Researcher: The target is adenine phosphoribosyltransferase, an enzyme that recycles adenine into AMP. The surface in question is a greasy groove built from strands and loops, with positively charged residues around its rim. The binder is an 80-residue minibinder that covers it with three helices. These are the sequences we start from.

Target: MADVDLILSKIKLYRNHPVSGQLFADIFPIFRDPVATEAVVSHLTTHILSTHSISQISAIVCLEARGFFFAPLIASRLGLPCIPVRKKGKLPGDVLSVTYEKEYGPDMFEMKSDAFEGVETQGKEVILVDDLLGKGGSILAAKDLVGKLGMDIAEAVFIFDVDMPGYAEAVREKVGDLKRYAMVTLTVSNSTEPVN
Starting binder: SKEAQEQRKLLIEILEEMIEEMENDPDPDEELLELAKAALIQVKADPELKGIGAFNLIVYFLGMAFNDWKAEQKAKRAAQ

Co-folded model of the target and the binder:
């Protein structure tokens, strides 16, 4: 409870970023506070340890840019490799790519063809780490990319989730019953009664 | 704080714009409109800004849903 209140207190909202008409939820202030950072990293690390056998996990897979601030810390604590997923054109060498439609045109995500070189993979799965769970686009992109390399996702973990109408169904449509977890889940209320 | 008050003002502005645009549309997303109105009341009822971080996240997601609704309306009307 105290940790949840702390990390929530760091979030800021901006409009018209990155483009006009969009909103941006800025979570970077969490990572300027070492106590808030520790709260996130410790919580998600503990969740992974309590729900998985680490011997069955090959790597942490994370998405740019905000996941890069905390996913490697989680991986380090677990003794696991950390493997990035980036937008098109951001990784050097041979890459695997997936494309999906967004409001402002198609977007592509990439993973290195050699992402698991030197990594123990046989009989193992990966854990996906990202900052916010939305309609499941990031999970689907990561699932398709690691799938091209013969890997499955054991669970996707996030800092935040907001239980918007229809969003849980949208995630299920994309990735089925793929296990997912958020440190903080907020419920959107439609009550007009004053809160006391 | 001054920064938190500016954030509260921003949240109110965003919510009011969403509500106005939906109310002026012949085919609004009624559930989303109801949620935006409820959020506006809740933000206005929190002058001490105790919930500002949670509201920032909630309004971010409402904004995403609002943009999805706008895209759906554009596509529907282009097909007519």
């Amino acid at each position: 409870m105290a940790d949840v209140d702390l990390i929530l207190s760091k979030i800021k909202l901006y409009r018209n970023h990155p483009v006009s008409g969009q909103l941006f939820a800025d979570i970077f202030p969490i990572f300027r506070d070492p106590v808030a950072t520790e709260a996130v990293v410790s919580h998600l690390t503990t969740h992974i340890l309590s729900t998985h056998s680490i011997s069955q996990i090959s790597a942490i897979v994370c998405l740019e840019a905000r996941g890069f601030f905390f996913a490697p810390l989680i991986a380090s604590r677990l003794g696991l490799p950390c493997i990035p997923v980036r937008k098109k054109g951001k990784l050097p060498g041979d890459v695997l790519s997936v494309t999906y439609e967004k409001e402002y045109g198609p977007d592509m995500f990439e993973m290195k063809s050699d992402a698991f070189e030197g990594v123990e993979t046989q009989g193992k799965e990966v854990i996906l780490v990202d900052d916010l769970l939305g309609k499941g686009g990031s999970i689907l992109a990561a699932k398709d990319l690691v799938g091209k390399l013969g890997m499955d996702i054991a669970e996707a973990v996030f800092i935040f989730d907001v239980d918007m109408p229809g969003y849980a169904e949208a995630v299920r449509e994309k990735v089925g019953d793929l296990k997912r977890y958020a440190m903080v889940t907020l419920t959107v209320s439609n009550s007009t009664e004053p809160v006391n | 704080s001054k920064e938190a008050q500016e954030q509260r003002k921003l949240l109110i502005e965003i919510l009011e714009e969403m509500i106005e645009e939906m109310e002026n549309d012949p085919d609004p997303d009624e559930e989303l409109l109801e949620l935006a109105k409820a959020a506006l009341i809740q933000v206005k009822a929190d002058p001490e800004l105790k919930g500002i971080g949670a509201f920032n996240l909630i309004v971010y997601f409402l904004g995403m849903a609002f943009n999805d609704w706008k895209a759906e309306q554009k596509a529907k009307r282009a097909a007519q």

How does the binder sit on that surface?

Modeller: Helix 3 lies along the middle. Its L57 packs on the target's I11, F160 and L186, its Y60 on L13, L23, F24 and A25, and its F61 on L132, V162, M164 and Y167. Helix 1 runs beside the target's charged strand, where the binder's E3 pairs with K12, and E13 and E17 pair with R15. Helix 2 covers the edge near the target's P165 and V188. At the far end of helix 3, the binder's D68 forms a salt bridge with K135. All of this, shapes and verdicts alike, is computed; nobody has measured binding here.

Researcher: Then the starting design is the reference. The first step makes two changes, I41T on helix 2 and N56W on helix 3. Would the pair likely compromise the binder's hold on the target?

Modeller: Yes, and badly: the predicted hold is far weaker, so the reference stays. I41 packs on the target's T192, and T41 touches nothing steadily. W56 keeps N56's hydrogen bond to the backbone of I11 and its packing on K12 and L13, and adds packing on I11. Meanwhile the binder's E3 no longer packs on K12, and Q7 loses its hydrogen bond to the backbone of L13. Perhaps the bulky tryptophan crowds these helix 1 neighbours, but the two changes can't be separated.

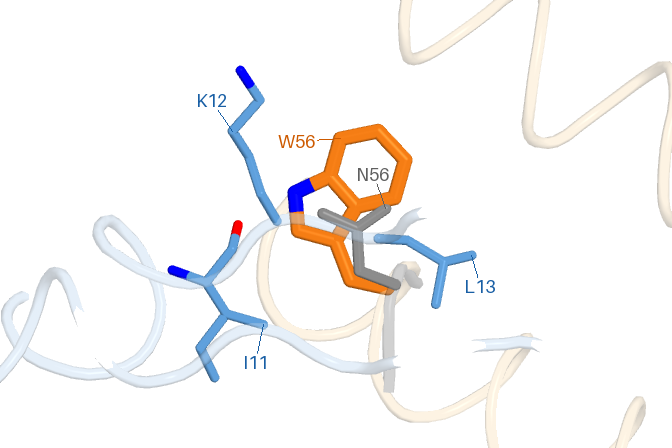
N56W, with the old side chain in gray, the new one in orange and the target's I11, K12 and L13 in blue. Throughout, dashed lines are the polar contacts of just the one model drawn; the text follows the consensus of the predictions, so the two can differ.

Researcher: Next is I19A, on helix 1. My colleague thinks this variant binds more poorly than the reference. Is that so?

Modeller: No, predicted binding is comparable, and the reference is unchanged. Neither I19 nor A19 has a steady contact with the target, so there is little at the interface to lose. Small shifts appear elsewhere: the binder's L35 gains packing on M164, F61 gains a hydrogen bond from its own backbone to Y167, and Q7 stops packing on K12.

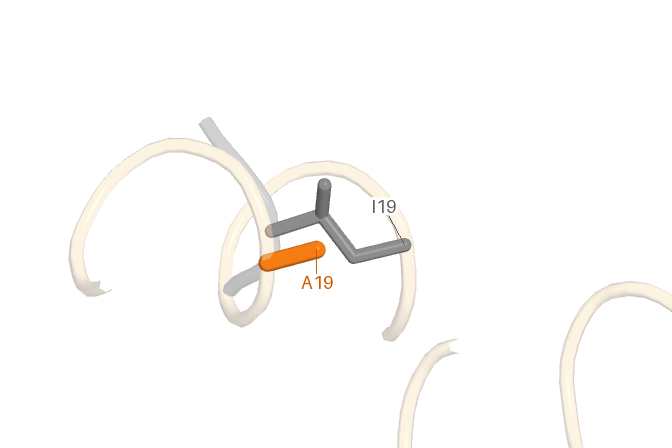
I19A, with no target residue close enough to be drawn.

Researcher: The next step changes two residues in the middle of helix 3, L57F and F61Y. Tell me plainly whether they help or harm binding.

Modeller: They harm it, by the prediction, and are not kept. Yet the contacts grow. F57 keeps L57's three partners and adds the target's A25 and L132. Y61 keeps all of F61's, and adds D161 and a hydrogen bond to the backbone of L133. The binder's N56 does lose its packing on K12, but that seems a small item beside the gains. The contacts don't explain this result.

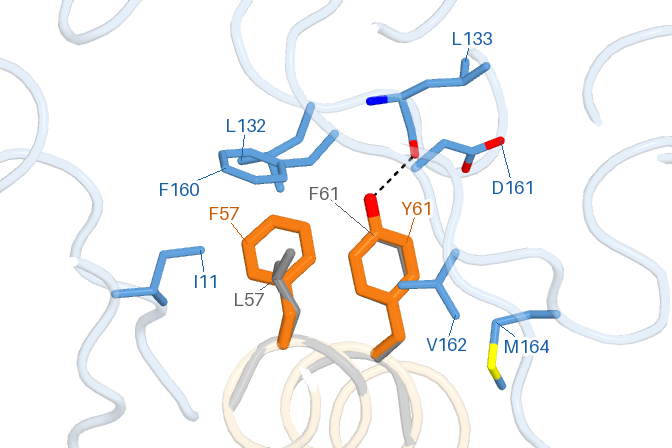
L57F and F61Y beside the target's I11, L132, L133, F160, D161, V162 and M164.

Researcher: Back to position 56, with N56D alone. Describe the change in predicted affinity.

Modeller: Predicted affinity holds steady, so the reference keeps its asparagine. N56 makes a hydrogen bond to the backbone of the target's I11; D56 makes one to the backbone of L13 instead, and packs on I11, K12 and L13. The binder's E3 loses both its packing and its salt bridge with K12. My inference is that a new negative charge near that lysine offsets the loss of the old one.

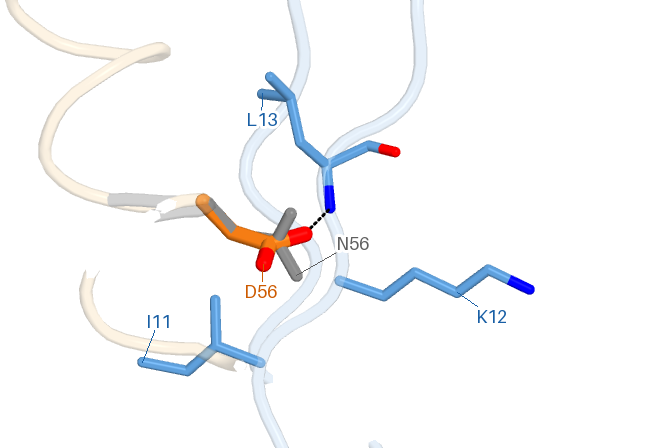
N56D beside the target's I11, K12 and L13.

Researcher: Now two changes near the start of helix 1, E3Y and Q7Y. Does this step improve the binder's affinity for the target?

Modeller: No, predicted affinity is about steady, and the reference stands. E3 gives up its salt bridge with the target's K12, and Q7 its hydrogen bond to the backbone of L13; neither tyrosine finds a steady contact. But the binder is also modelled in a different placement on the target, so residue-by-residue comparison means little, and the contacts don't show why the prediction holds level.

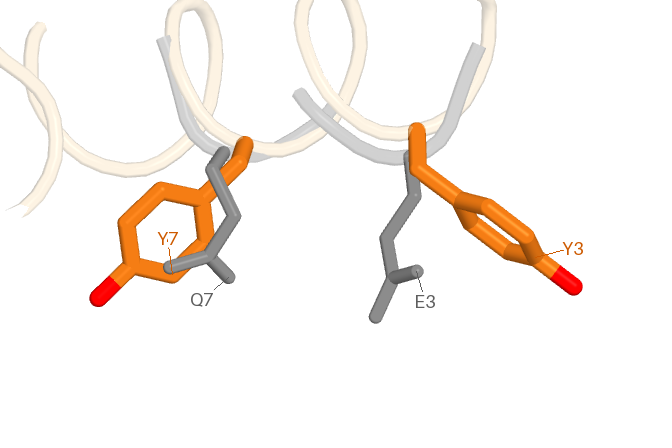
E3Y and Q7Y, with the old binder laid onto the new pose and no target residue close enough to be drawn.

Researcher: The next step pairs L11A on helix 1 with D68E near the end of helix 3. Is the hold likely to suffer?

Modeller: Unlikely; the predicted hold stays about the same, and neither change is carried forward. L11 only grazes the target's L13, and A11 misses it. D68 sits uncomfortably near E103, another acid, though its backbone also hydrogen-bonds to that residue. E68 has neither contact but keeps the salt bridge with K135. Keeping that charge pairing is probably what matters most here.

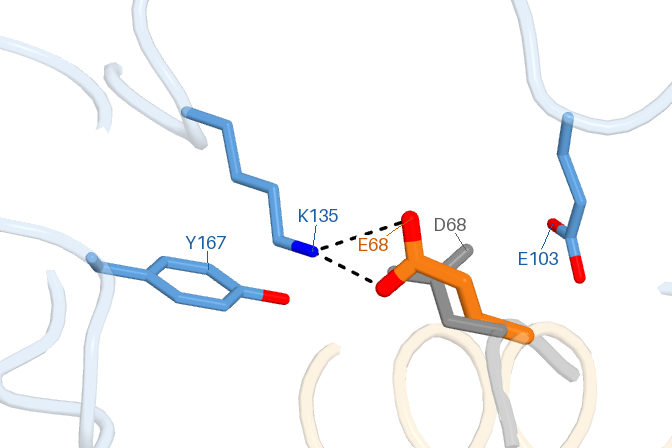
D68E beside the target's E103, K135 and Y167.

Researcher: E13A removes an acid from helix 1. Is it true that this variant binds more poorly than the reference?

Modeller: No, the two are predicted to be comparable, so E13 remains in the reference. E13 has a salt bridge with the target's R15, while A13 merely brushes it. The binder's E17 still pairs with the same arginine, which may be why losing one of two acids costs so little.

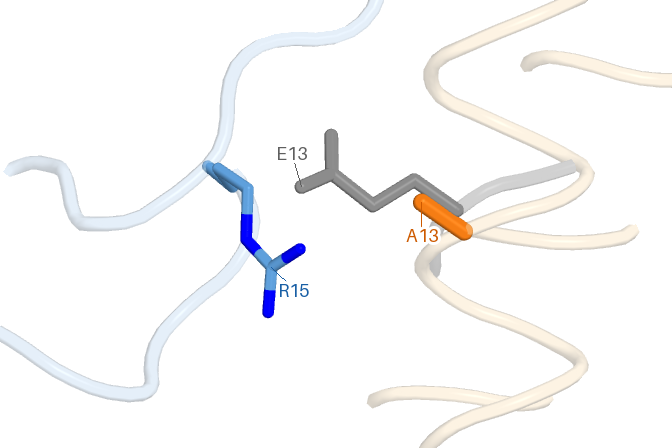
E13A beside the target's R15.

Researcher: Next, E3D on helix 1 together with Y60D on helix 3. Help or harm?

Modeller: Neither, really, as far as the prediction goes; the reference stays. D3 keeps the salt bridge with the target's K12 but not the packing. D60 still packs on L13 and A25 but loses L23 and F24. I would expect an acid to suit that greasy spot less well than tyrosine, so the contacts leave the level result unexplained.

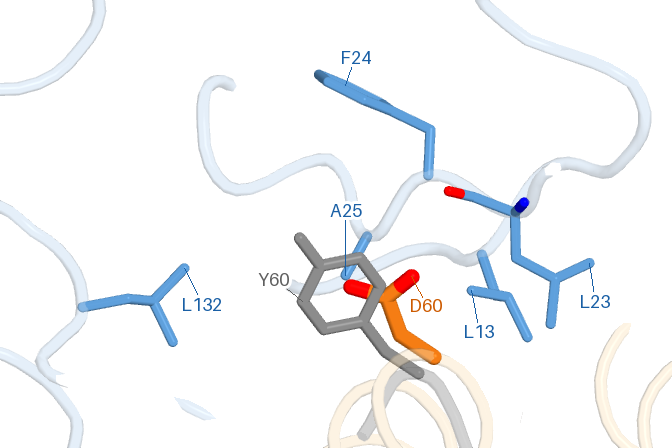
Y60D beside the target's L13, L23, F24, A25 and L132.

Researcher: The next step returns to the middle of helix 3 with L57I and F61V. What happens to predicted affinity?

Modeller: It rises, and both changes are carried forward into a new reference. I57 packs on the same target residues as L57: I11, F160 and L186. V61 gives up L132 but keeps V162, M164 and Y167. On helix 2, the binder's L35 gains packing on M164, and Q42 gains packing on S189 and a hydrogen bond to the backbone of V188. Possibly the smaller side chain at 61 leaves room for helix 2 to reach the target, though the pair can't be split to test that.

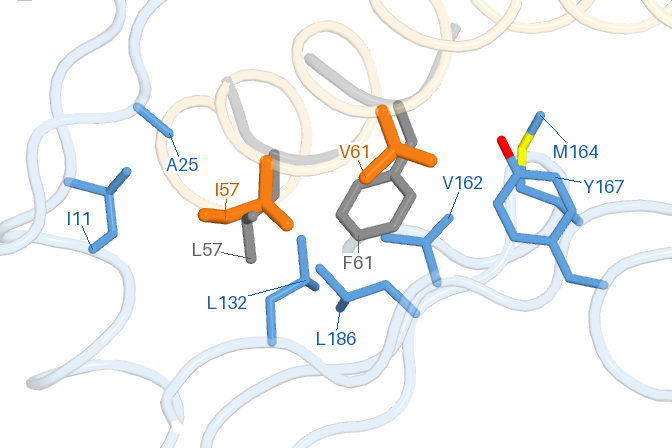
L57I and F61V beside the target's I11, A25, L132, V162, M164, Y167 and L186.

Researcher: So I57 and V61 are now in the reference. From there, Q42H on helix 2 and G53H at the start of helix 3. Does affinity improve?

Modeller: No, predicted affinity drops sharply, and the reference holds. Q42 has its hydrogen bond to the backbone of V188 and packs on V188 and S189. H42 instead meets the target's F31, P34, T37 and F69, a different patch, which suggests the binder has shifted. G53 lightly touches L8 and I11; H53 has no steady contact. Which histidine is to blame can't be told.

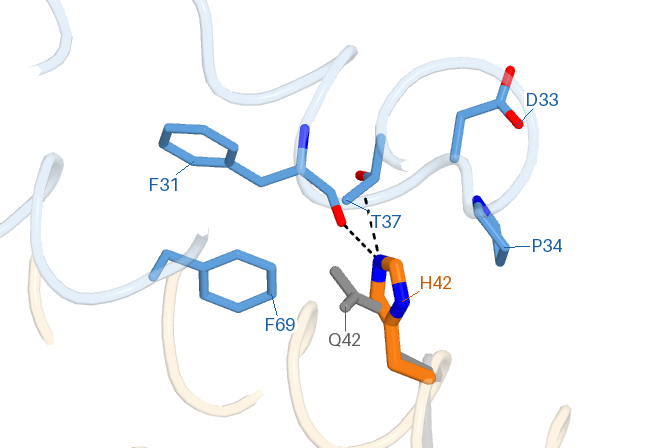
Q42H, with the old binder laid onto the new pose, beside the target's F31, D33, P34, T37 and F69.

Researcher: A54S is a small change on helix 3. Would it likely weaken the hold?

Modeller: Unlikely; the hold is predicted to stay about the same, and A54 stays. The alanine packs on the target's L186 and S191, and the serine keeps only L186. The two side chains are close in size, which fits so mild an effect.

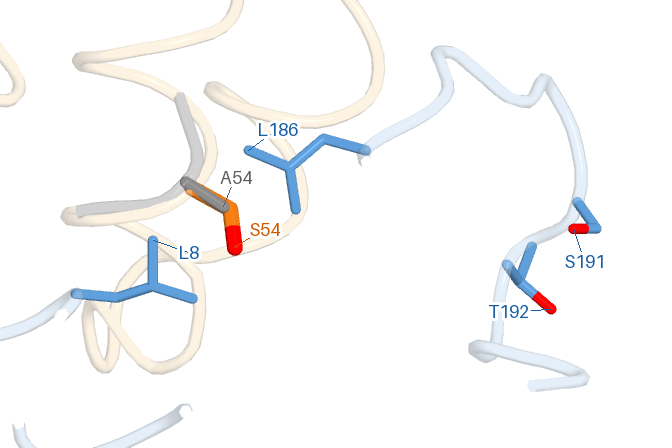
A54S beside the target's L8, L186, S191 and T192.

Researcher: Then Q42L on helix 2 with V61F, which puts phenylalanine back at 61. My colleague expects weaker binding than the reference. Your opinion?

Modeller: Your colleague is right, by the prediction, and the reference is unchanged. The binder takes up a different placement. L42 packs on the target's P34, F69 and L73, and F61 on C62, F68, P72, C82 and P84, far from the V162, M164 and Y167 that V61 covers. Both new side chains find greasy partners, but on another patch, and neither can be singled out.

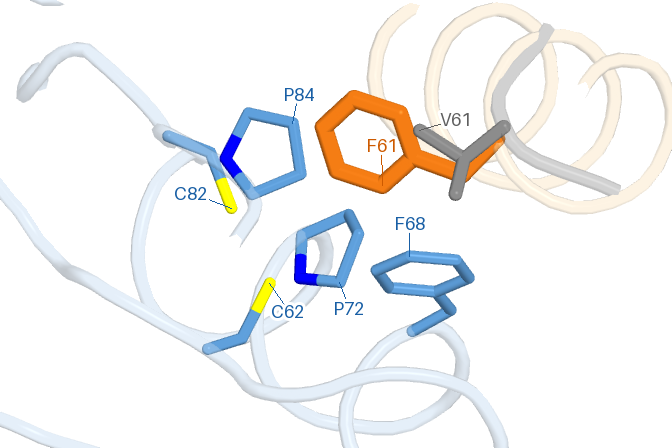
V61F, with the old binder laid onto the new pose, beside the target's C62, F68, P72, C82 and P84.

Researcher: I58F, alone, on helix 3. Plainly, does it help or harm?

Modeller: It harms binding, according to the prediction, so I58 stays. The isoleucine packs on the target's L186, V188 and S191. F58 keeps V188 and turns to V162, M164 and T187. The binder's A65 gains M164 and Y167, but helix 2 loses out: L35 leaves M164, and Q42 loses both its hydrogen bond to V188 and its packing on S189. The larger ring probably takes up room that helix 2 needs.

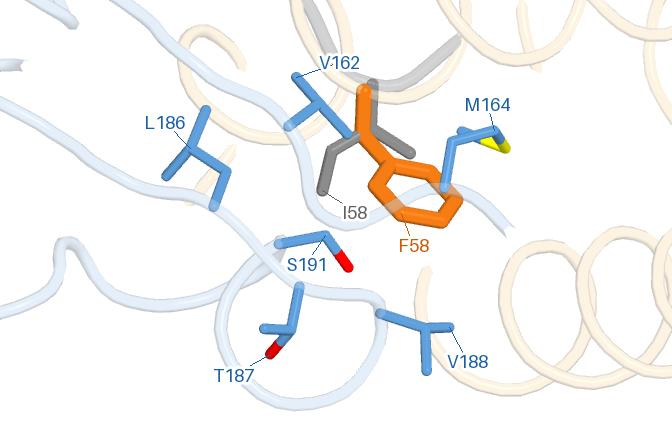
I58F beside the target's V162, M164, L186, T187, V188 and S191.

Researcher: Position 56 again, now N56V. Describe the change in predicted affinity.

Modeller: Predicted affinity rises, and V56 joins I57 and V61 in the reference. N56's hydrogen bond to the backbone of the target's I11 is gone, but V56 packs on I11 itself as well as on K12 and L13. The binder's E3 no longer packs on K12, and Q42 leaves S189. A compact, nonpolar side chain likely suits a spot beside I11 and L13, and as the only change in this step it earns the credit.

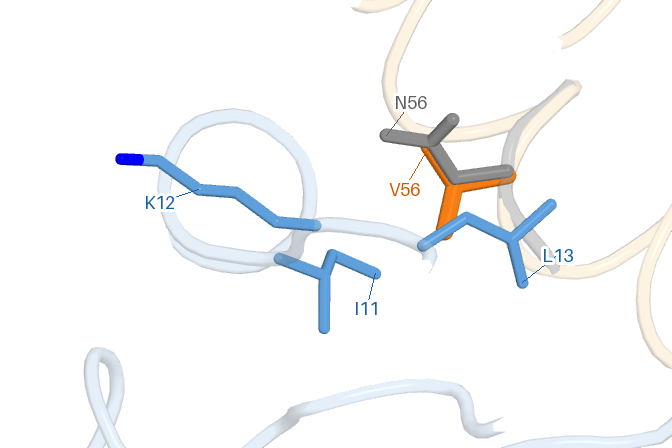
N56V beside the target's I11, K12 and L13.

Researcher: From that new reference, L62P on helix 3. Does it improve affinity?

Modeller: No, affinity is predicted to fall heavily, and L62 stays. The leucine packs on the target's M164; the proline has no steady contact. The binder's A54 also loses L186, while L11 gains L13. Proline is a poor fit inside a helix, so the likely damage is to helix 3 itself, which carries much of the interface.

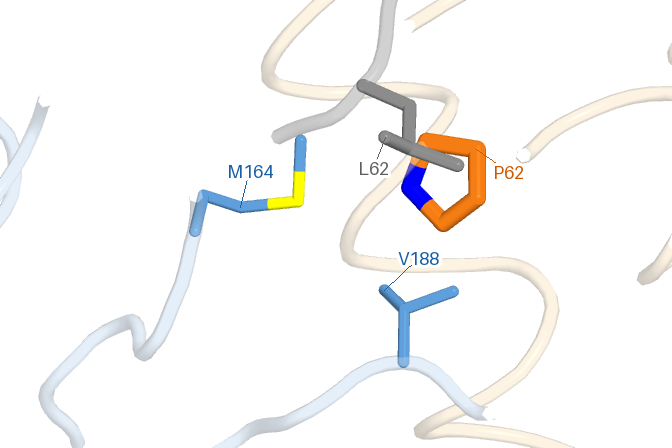
L62P beside the target's M164 and V188.

Researcher: And L11I on helix 1 with K70R on helix 3. Would these compromise the hold?

Modeller: Unlikely; the predicted hold is about the same, and the reference is kept. I11 in the binder grazes the target's L13 just as L11 does, and neither K70 nor R70 has a steady contact. Around them, the binder's Q7 gains L13, E13 gains a salt bridge with R15, and Y60 loses L13. With contacts this slight at both positions, a level result is unsurprising.

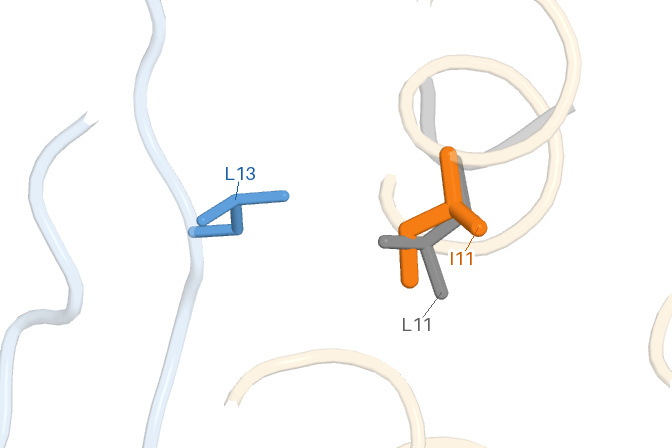
L11I beside the target's L13.

Researcher: Which design stands at the end?

Modeller: The one with L57I, F61V and N56V, which is predicted to bind better than the starting design.

Final binder: SKEAQEQRKLLIEILEEMIEEMENDPDPDEELLELAKAALIQVKADPELKGIGAFVIIVYVLGMAFNDWKAEQKAKRAAQ

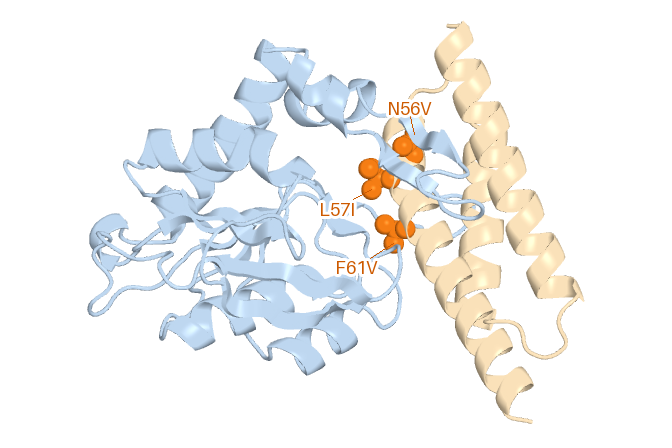
The whole final complex, with the target in pale blue, the binder in pale orange and the side chains that differ from the start as orange spheres.

Researcher: What, then, does this target want from a binder?

Modeller: The predictions favor a helix 3 with compact, nonpolar side chains facing the groove. At 56, valine beside the target's I11 and L13 does better than asparagine, aspartate only matches asparagine, and tryptophan appears only in a poor pair. At 57 and 61, isoleucine with valine is favored over leucine with phenylalanine, though those two are never tested apart. At 58, isoleucine is favored over phenylalanine; at 62, keep leucine and avoid proline.

Around the rim, acids suit the target's positive charges: position 3 for K12, 17 for R15 and 68 for K135, where aspartate and glutamate look interchangeable. No single acid is shown to be essential, since E13 can go at little predicted cost, and so can E3 when changed along with Q7, though in a different placement.

Positions 11, 19, 54 and 70 look tolerant of the changes tried. Y60 packs broadly, yet its one replacement, made alongside E3D, costs nothing in the prediction. At 42, be wary of histidine and leucine: both come with a shift to another patch, but each arrives with a second change. Above all, more contacts don't guarantee a better prediction, as F57 and Y61 show.